# Designing a minibinder for flagellar protein FliS

The target is the flagellar protein FliS from Acidithrix.

Target sequence: MYSKPNDYVKDAILTASPTQRLLMFLDRLEIDMKRAEMGFNDGNVQSRNDALIHAQEIVLHLRDSLRPDIWDGAIQLASVYGFIYSELVYANIRADRKRFDVANNLILQIITAWRGAAMQIQEEGASIGVA

Starting binder sequence: KLSKKVAKILIKGLIKALITLIEYWIEEGDEESKEKAKKAKGLGENLIEEIDKSDDDDEELEELVEELEELYEFVKKEYQ

The predicted pose of the binder on its target:
Amino acid sequence: MYSKPNDYVKDAILTASPTQRLLMFLDRLEIDMKRAEMGFNDGNVQSRNDALIHAQEIVLHLRDSLRPDIWDGAIQLASVYGFIYSELVYANIRADRKRFDVANNLILQIITAWRGAAMQIQEEGASIGVA
Amino acid sequence: KLSKKVAKILIKGLIKALITLIEYWIEEGDEESKEKAKKAKGLGENLIEEIDKSDDDDEELEELVEELEELYEFVKKEYQ
Repeated sequence: MYSKPNDYVKDAILTASPTQRLLMFLDRLEIDMKRAEMGFNDGNVQSRNDALIHAQEIVLHLRDSLRPDIWDGAIQLASVYGFIYSELVYANIRADRKRFDVANNLILQIITAWRGAAMQIQEEGASIGVA
Repeated sequence: KLSKKVAKILIKGLIKALITLIEYWIEEGDEESKEKAKKAKGLGENLIEEIDKSDDDDEELEELVEELEELYEFVKKEYQ
């Protein structure tokens, strides 16, 4: 079973700049992690599972979108994304709240960094476009 | 290439993520592993302070990347 965005969200993603698309994925990832946390808190296995699977998909997309040719650190971040993906899988399968909490903390730090980077890119120029 | 300012923001975030992994390891490790992890955490914290104190025009990104790699290899080794 896959989840799909509604038509308005899909259209916004397709017409957004690369930086805007990154921020949309990060916003969604943050929502997924909050929903997964509620699923752990409430004992709702289906809600936890659905949220974590969607979060895993976003984490893989973020990893696969990294450009090692444009910044030094992308390879190391890709490895951190791999670790996060693995922790989300096992957190879900094993109902392991500690693994979830570690992954969530890492995700929030990475989201903060990307949001800061996006702000700095915007300040540096009128164009947010990519090469 | 991303600007030096953008790269520093991302590298700082990555260092914070590595520190989070190290803190988790400190709670789970034996006494010898805890001492190694505390030293690595201190390295990461010093790197963040260096980034926060630097003027963007004066920072040598190359040296920062080398120190990041050293910290990353420590974390990778301890998790395997």

Every structure and binding outcome described here is a computational prediction, not a measurement.

## Helix 1 and its neighbours

The first design makes three substitutions in the binder's first helix: K5E, L14Y and T20S. Originally, K5 rests against target Q120, L14 against target G73, Q76 and L77, and T20 against target N105 and L106, with a hydrogen bond to Q109. There is reason to expect much weaker binding. The variant cannot be placed reliably on the target, so contacts offer no explanation. The starting sequence remains the best design so far.

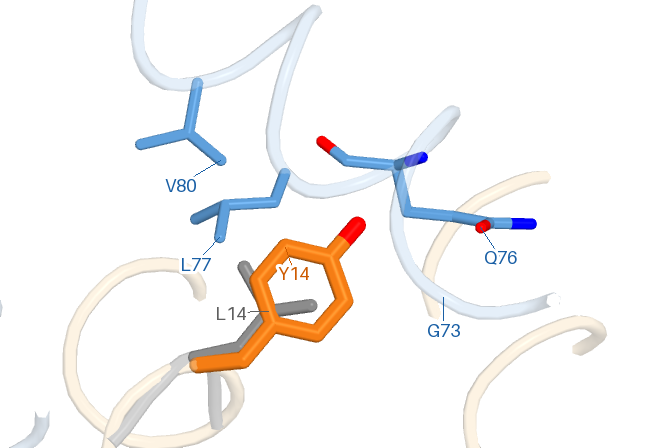
L14Y near target G73, Q76, L77 and V80, with the old side chain gray, the new one orange and target residues blue. Each close-up shows one of several predicted models, with close polar atoms joined by dashes; only those that persist from model to model count as bonds in the text.

The next design combines K5H and T20H with V65R and Y79I in helix 3, where V65 touches target D72 and Y79 touches target F83. The predicted call is that binding falls sharply. H5 hydrogen-bonds to target Q120 and E124, H20 to Q109, and R65 forms a salt bridge with D72. However, H20 leaves target N105 and L106, I79 only grazes F83, and binder A17 loses its backbone bond to Q109. The new polar links apparently cannot replace the lost packing.

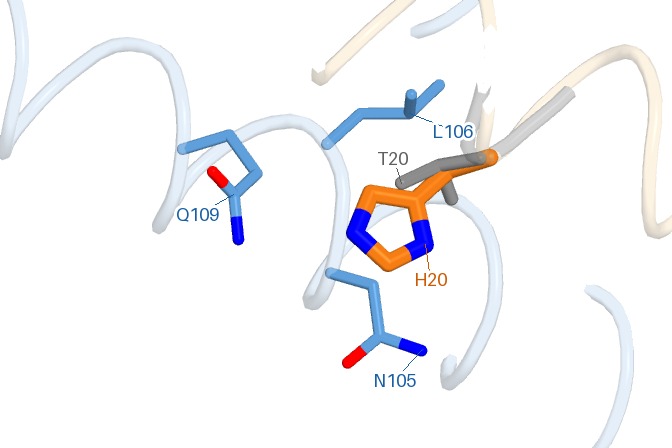
T20H beside target N105, L106 and Q109.

A7Q and A17V enlarge two alanines. A7 has no lasting target contact, and A17 offers only its backbone bond to target Q109. With this pair, the predicted verdict is improvement. Q7 lies against target W71 and hydrogen-bonds to the backbone of D72, while V17 keeps its bond and reaches target V80 and I110. Valine plausibly fills nonpolar space that alanine leaves empty, though either substitution could be responsible. Both are carried forward.

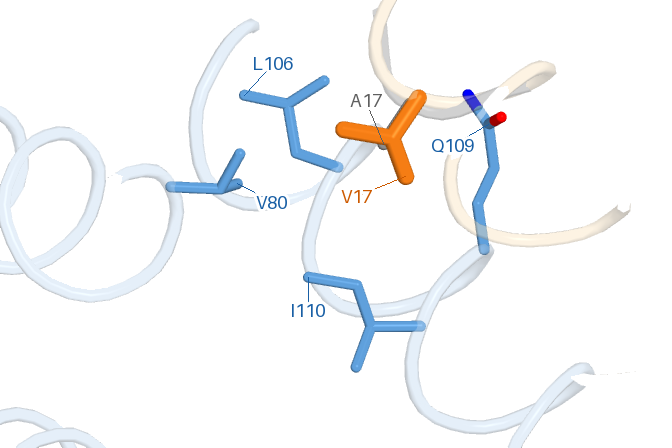
A17V among target V80, L106, Q109 and I110.

T20L, V65Q and E69K follow. T20 touches target L106 and bonds to Q109, V65 meets target D72, and E69 brushes target Q76. Binding is expected to strengthen. L20 keeps the L106 contact without the hydrogen bond, and Q65 and K69 only skim the target. Binder I11 and K16 gain contacts with target W71 and Q109, while Q7's hydrogen bond and V17's contact with V80 lapse. Leucine may suit the nonpolar L106 better than threonine does, but its effect is not isolated. This becomes the best design so far.

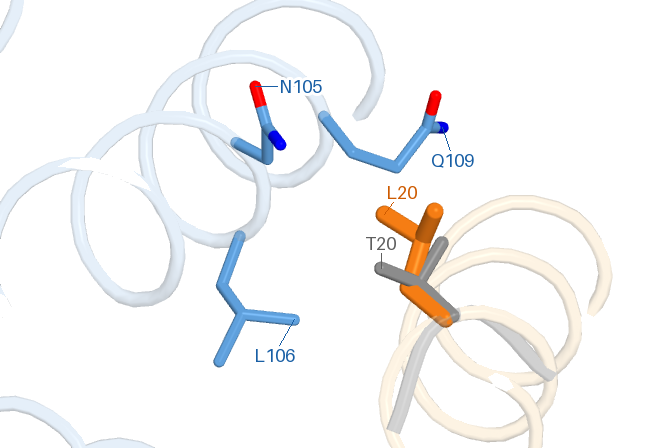
T20L beside target N105, L106 and Q109.

Another design carries L2P, I9L, L14Y and L20R. Binder L2 touches target I70 and W71 and shares a backbone hydrogen bond with I70. I9 covers target G116, A117 and Q120, L14 meets Q76 and L77, and L20 meets L106. Here the prediction is a steep drop in binding. P2 loses W71 and the backbone bond, consistent with proline's lack of an amide hydrogen, and L9 retains only Q120. Y14 and R20 add hydrogen bonds to the target, but binder V17 loses I110, suggesting a poorer overall fit.

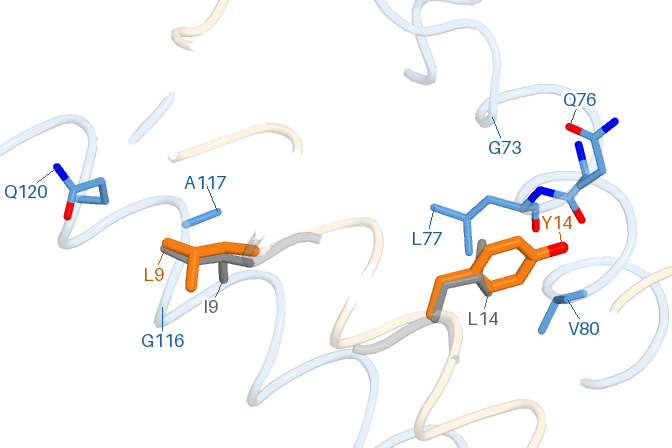
L14Y and I9L, with target Q76, L77, V80, G116, A117 and Q120.

## The rim and the N-terminal loop

E28I, L68D and K69E alter binder residues that lightly touch target K98, G73 and Q76, respectively. The computed verdict is impairment. I28 makes no lasting contact, while D68 and E69 both hydrogen-bond to Q76. Meanwhile, binder I11 loses target W71 and L14 loses target L77. Exposed hydrogen bonds compete with water and may be worth less than this nonpolar packing.

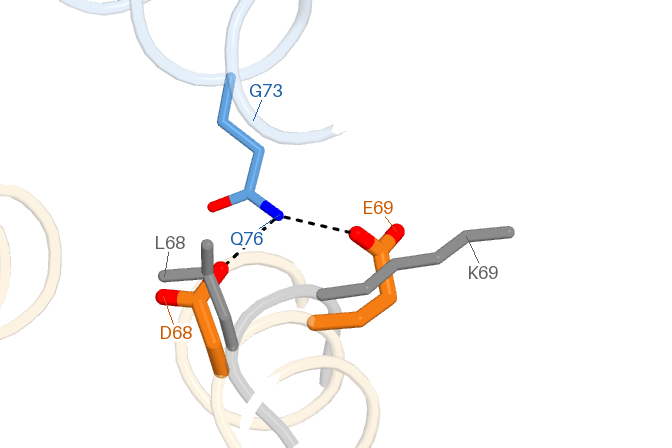
L68D and K69E near target G73 and Q76.

The next substitutions are L2F, W25K, D55E and Y72F. L2 holds target I70 and W71, Y72 lies against target Q76 and S79 and hydrogen-bonds to the latter, and W25 and D55 have no regular target partner. There is reason to expect stronger binding. F2 keeps the old contacts and extends to target W114 and I121. F72 gives up the hydrogen bond but stays against both partners, and K25 and E55 remain off the interface. The larger hydrophobic reach of F2 is the likeliest cause, though it is not tested alone. All four join the best design so far.

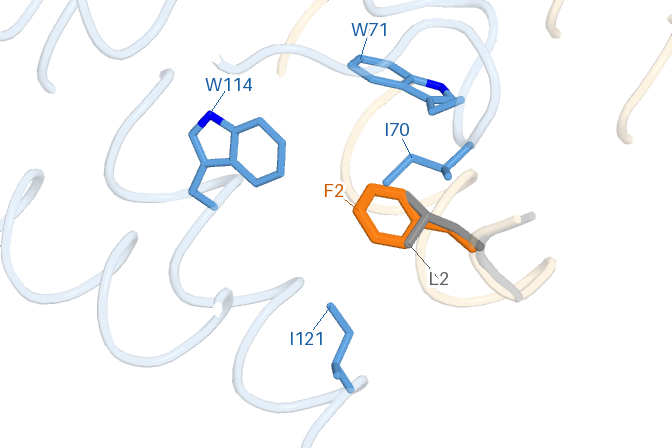
L2F among target I70, W71, W114 and I121.

L43K in helix 2 and K77E in helix 3 replace binder residues with no sustained target contact. The predicted call is that binding stays about flat. Neither new side chain engages the target, which probably explains the indifference, although binder Y24 loses a hydrogen bond to target N105. The pair is not retained.

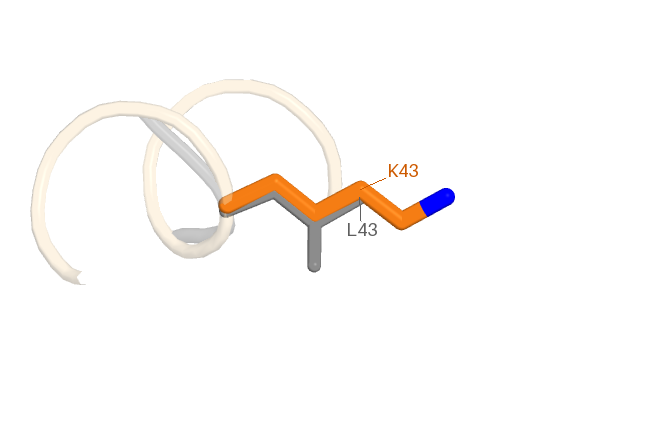
L43K, with no target residue close enough to draw.

E27K and E28N remove negative charges from helix 1, again at positions without persistent target contacts. The modelled verdict is little change. Both new residues stay clear of the target, while binder K1 picks up target I70 and V17 loses target V80. Charge here seems to matter little, and the best design so far stands.

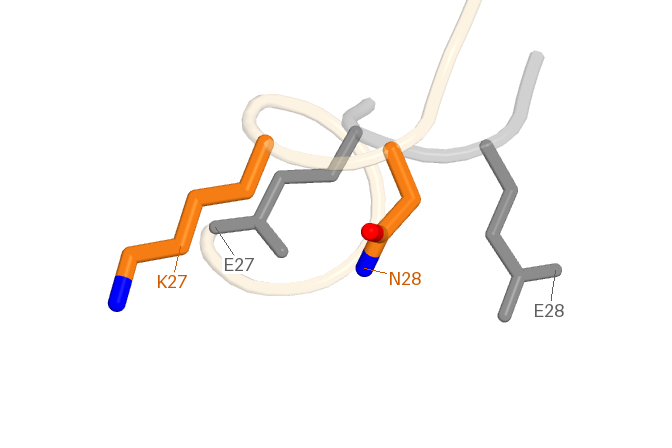
E27K and E28N, with no target residue near enough to show.

## The central face of helix 1

L10A, L14F and L21E replace three binder leucines. L10 sits against target W71, W114 and A117, L14 against W71, Q76 and L77, and L21 against F83 and L106. Binding is expected to be far weaker, and no dependable arrangement of the complex emerges. Shrinking one leucine, enlarging another and charging the third could each spoil a close hydrophobic fit.

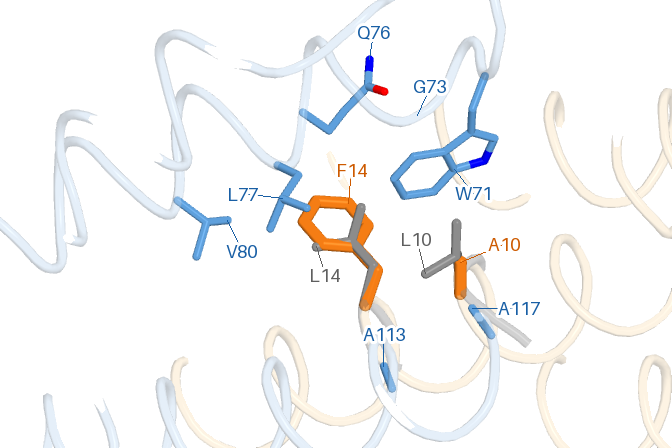
L14F and L10A laid onto the earlier design's pose, near target W71, Q76, L77 and A117.

L14A and L21V shorten two of those leucines, and Y79E replaces the binder ring that lies on target F83. The prediction puts binding sharply down. V21 still reaches target F83 and L106, but A14 has only a faint contact with target W71, and E79 has no steady partner. Lost nonpolar surface at positions 14 and 79 is the probable cost.

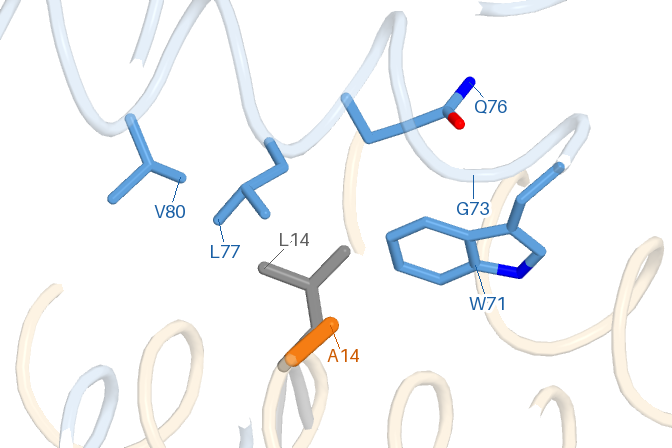
L14A near target W71, G73, Q76, L77 and V80.

L10K, V17N and F72Q place polar groups where binder L10 meets the target's tryptophans, V17 meets target V80 and I110, and F72 meets target Q76 and S79. The predicted verdict is severe impairment. The binder's position becomes uncertain, so no new contacts can be assigned. Burying polar groups without partners costs them their water, which may explain the result.

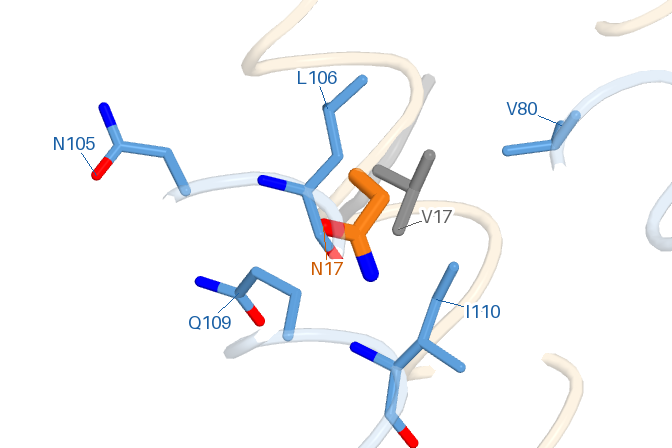
V17N laid onto the earlier design's pose, near target V80, L106, Q109 and I110.

Q7A and L14N change two binder residues that touch target W71, with L14 also reaching Q76 and L77. There is reason to expect weaker binding. A7 loses contact, and N14 trades its packing for a hydrogen bond to the backbone of target G73. Binder F2 also loses target W114, I121 and its backbone bond to I70, so the changes may loosen the N-terminal loop as well.

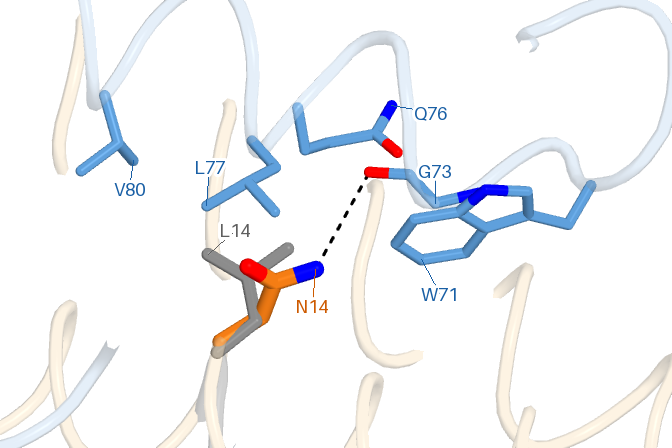
L14N near target W71, G73, Q76 and L77.

S3T, I9D, L21N and F72M come next. Binder S3 hydrogen-bonds to target E124, I9 covers target G116, A117 and Q120, L21 meets F83 and L106, and F72 meets Q76 and S79. The computed call is a large fall in binding, with no trustworthy placement of the binder. Aspartate and asparagine at formerly hydrophobic contacts are the main suspects, but the causes cannot be separated.

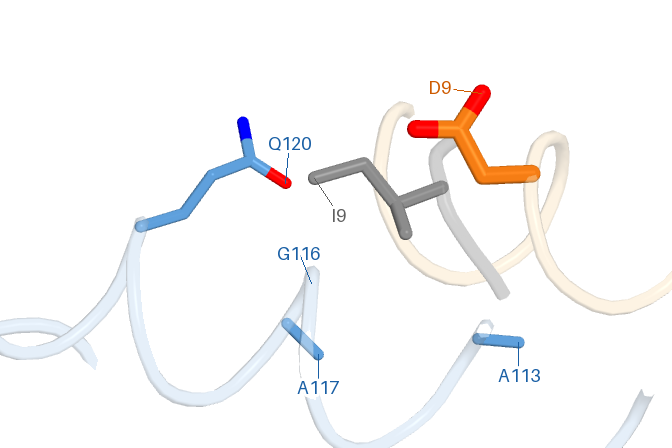
I9D near target A113, G116, A117 and Q120.

S3L, L10K and V17Q replace the serine that bonds to target E124, the leucine beside target W71 and W114, and the valine against target V80 and I110. The predicted verdict is a major loss of binding. Again the complex is too uncertain to read. Lysine between tryptophans may be costly, but both designs containing it also make position 17 polar, so the blame is unresolved.

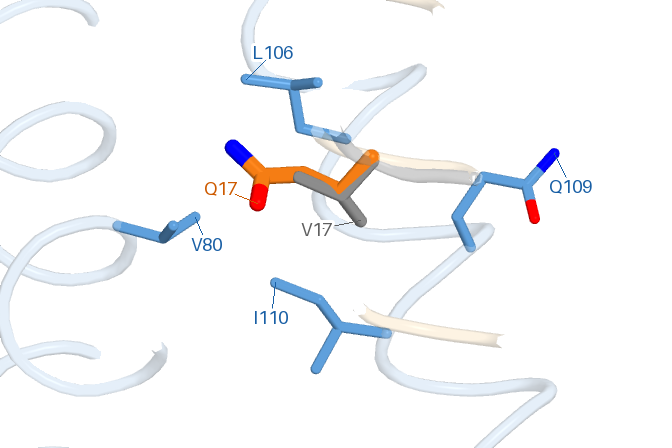
V17Q laid onto the earlier design's pose, near target V80, L106, Q109 and I110.

I9Q, L10V, I11L and L14S alter the binder stretch that covers target W71, Q76, L77, W114, G116, A117 and Q120. Much weaker binding is expected. Q9 keeps only G116, V10 loses A117, and L11 and S14 merely graze W71 and L77, respectively. Binder F2 also loses W71 and its backbone bond to target I70. Thinner packing along the helix is the likely cause.

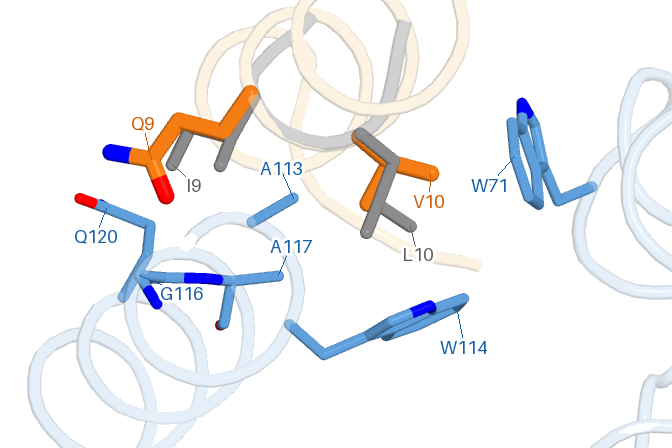
I9Q and L10V near target W71, W114, G116, A117 and Q120.

## The flanks of the central face

V6A shortens a binder residue touching target Q120 and I121, and K16R changes one resting on target Q109. The predicted call is essentially flat binding. A6 keeps both partners and adds target A117, R16 stays on Q109, and binder I9 and L10 reach target A113. The helix may settle slightly closer, offsetting the smaller side chain. Neither substitution is carried forward.

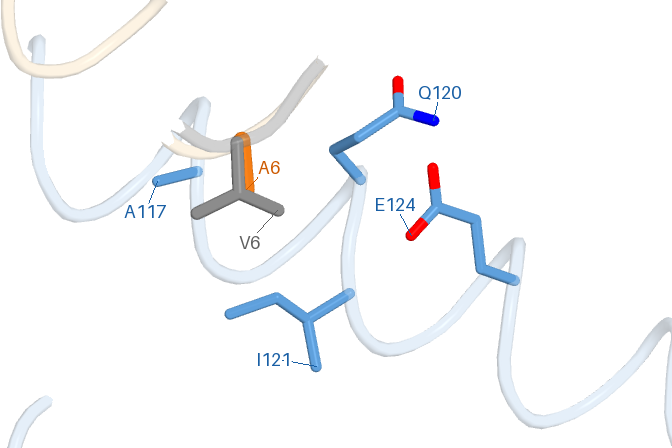
V6A near target A117, Q120, I121 and E124.

F2S, V6L and L20Y replace the binder ring against target I70, W71, W114 and I121, the valine beside Q120 and I121, and the leucine against N105, L106 and Q109. The modelled verdict is strong impairment. S2 has no lasting target contact, L6 exchanges Q120 for A117, and Y20 exchanges Q109 for V102. Binder V17 also loses target I110. Removing the aromatic anchor probably contributes, and the bulkier residues may displace the helix.

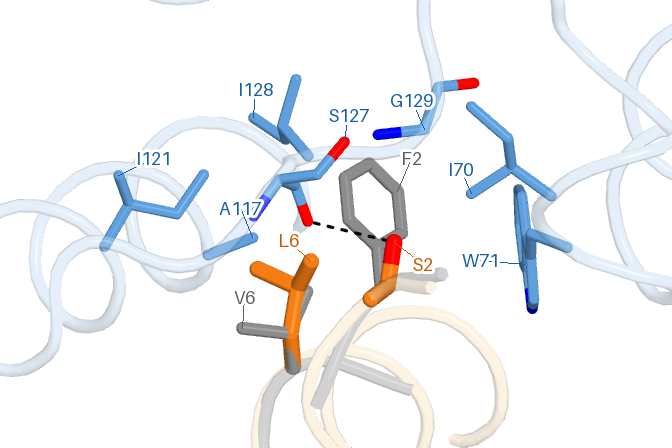
F2S and V6L near target I70, W71, A117 and I121.

## The complete interface

The best design overall carries L2F, A7Q, A17V, T20L, W25K, D55E, V65Q, E69K and Y72F. It is predicted to bind far better than the starting design, with a confidently modelled interface.

Final binder sequence: KFSKKVQKILIKGLIKVLILLIEYKIEEGDEESKEKAKKAKGLGENLIEEIDKSEDDDEELEELQEELKELFEFVKKEYQ

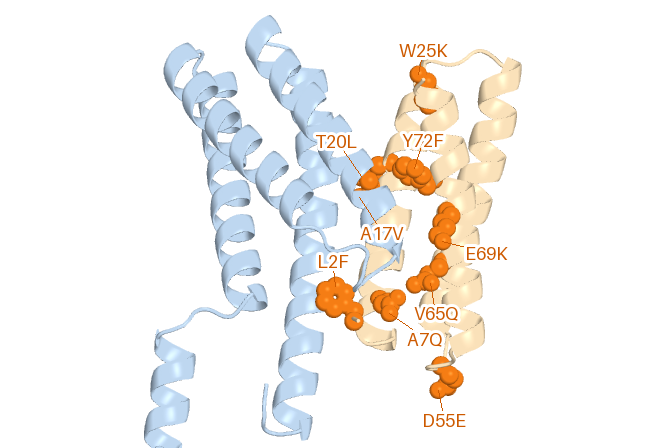
The whole final complex, with the target pale blue, the binder pale orange and side chains that differ from the start as orange spheres.

The predictions favor a continuous hydrophobic stripe along binder helix 1. I9 covers target G116 and A117, L10 meets W71 and W114, L14 meets W71 and L77, V17 meets V80 and I110, and L20 and L21 meet L106, with L21 also reaching F83. Medium-sized aliphatic side chains appear to suit these positions. Every design replacing L10 or L14 fares worse, whether the new residue is smaller, larger or polar, though always alongside other substitutions.

Around this stripe, the predictions favor aromatic residues in the binder: F2 against target W71, W114 and I121, with its backbone bonded to I70, F72 against Q76 and S79, and Y79 against F83. Binder position 6 accepts valine or alanine and position 16 lysine or arginine, while the tested changes at 27, 28, 43 and 77 that leave the interface alone matter little. The predictions argue against putting charged or polar groups in the stripe, stripping it of bulk, crowding it with rings, or giving up its packing for extra hydrogen bonds.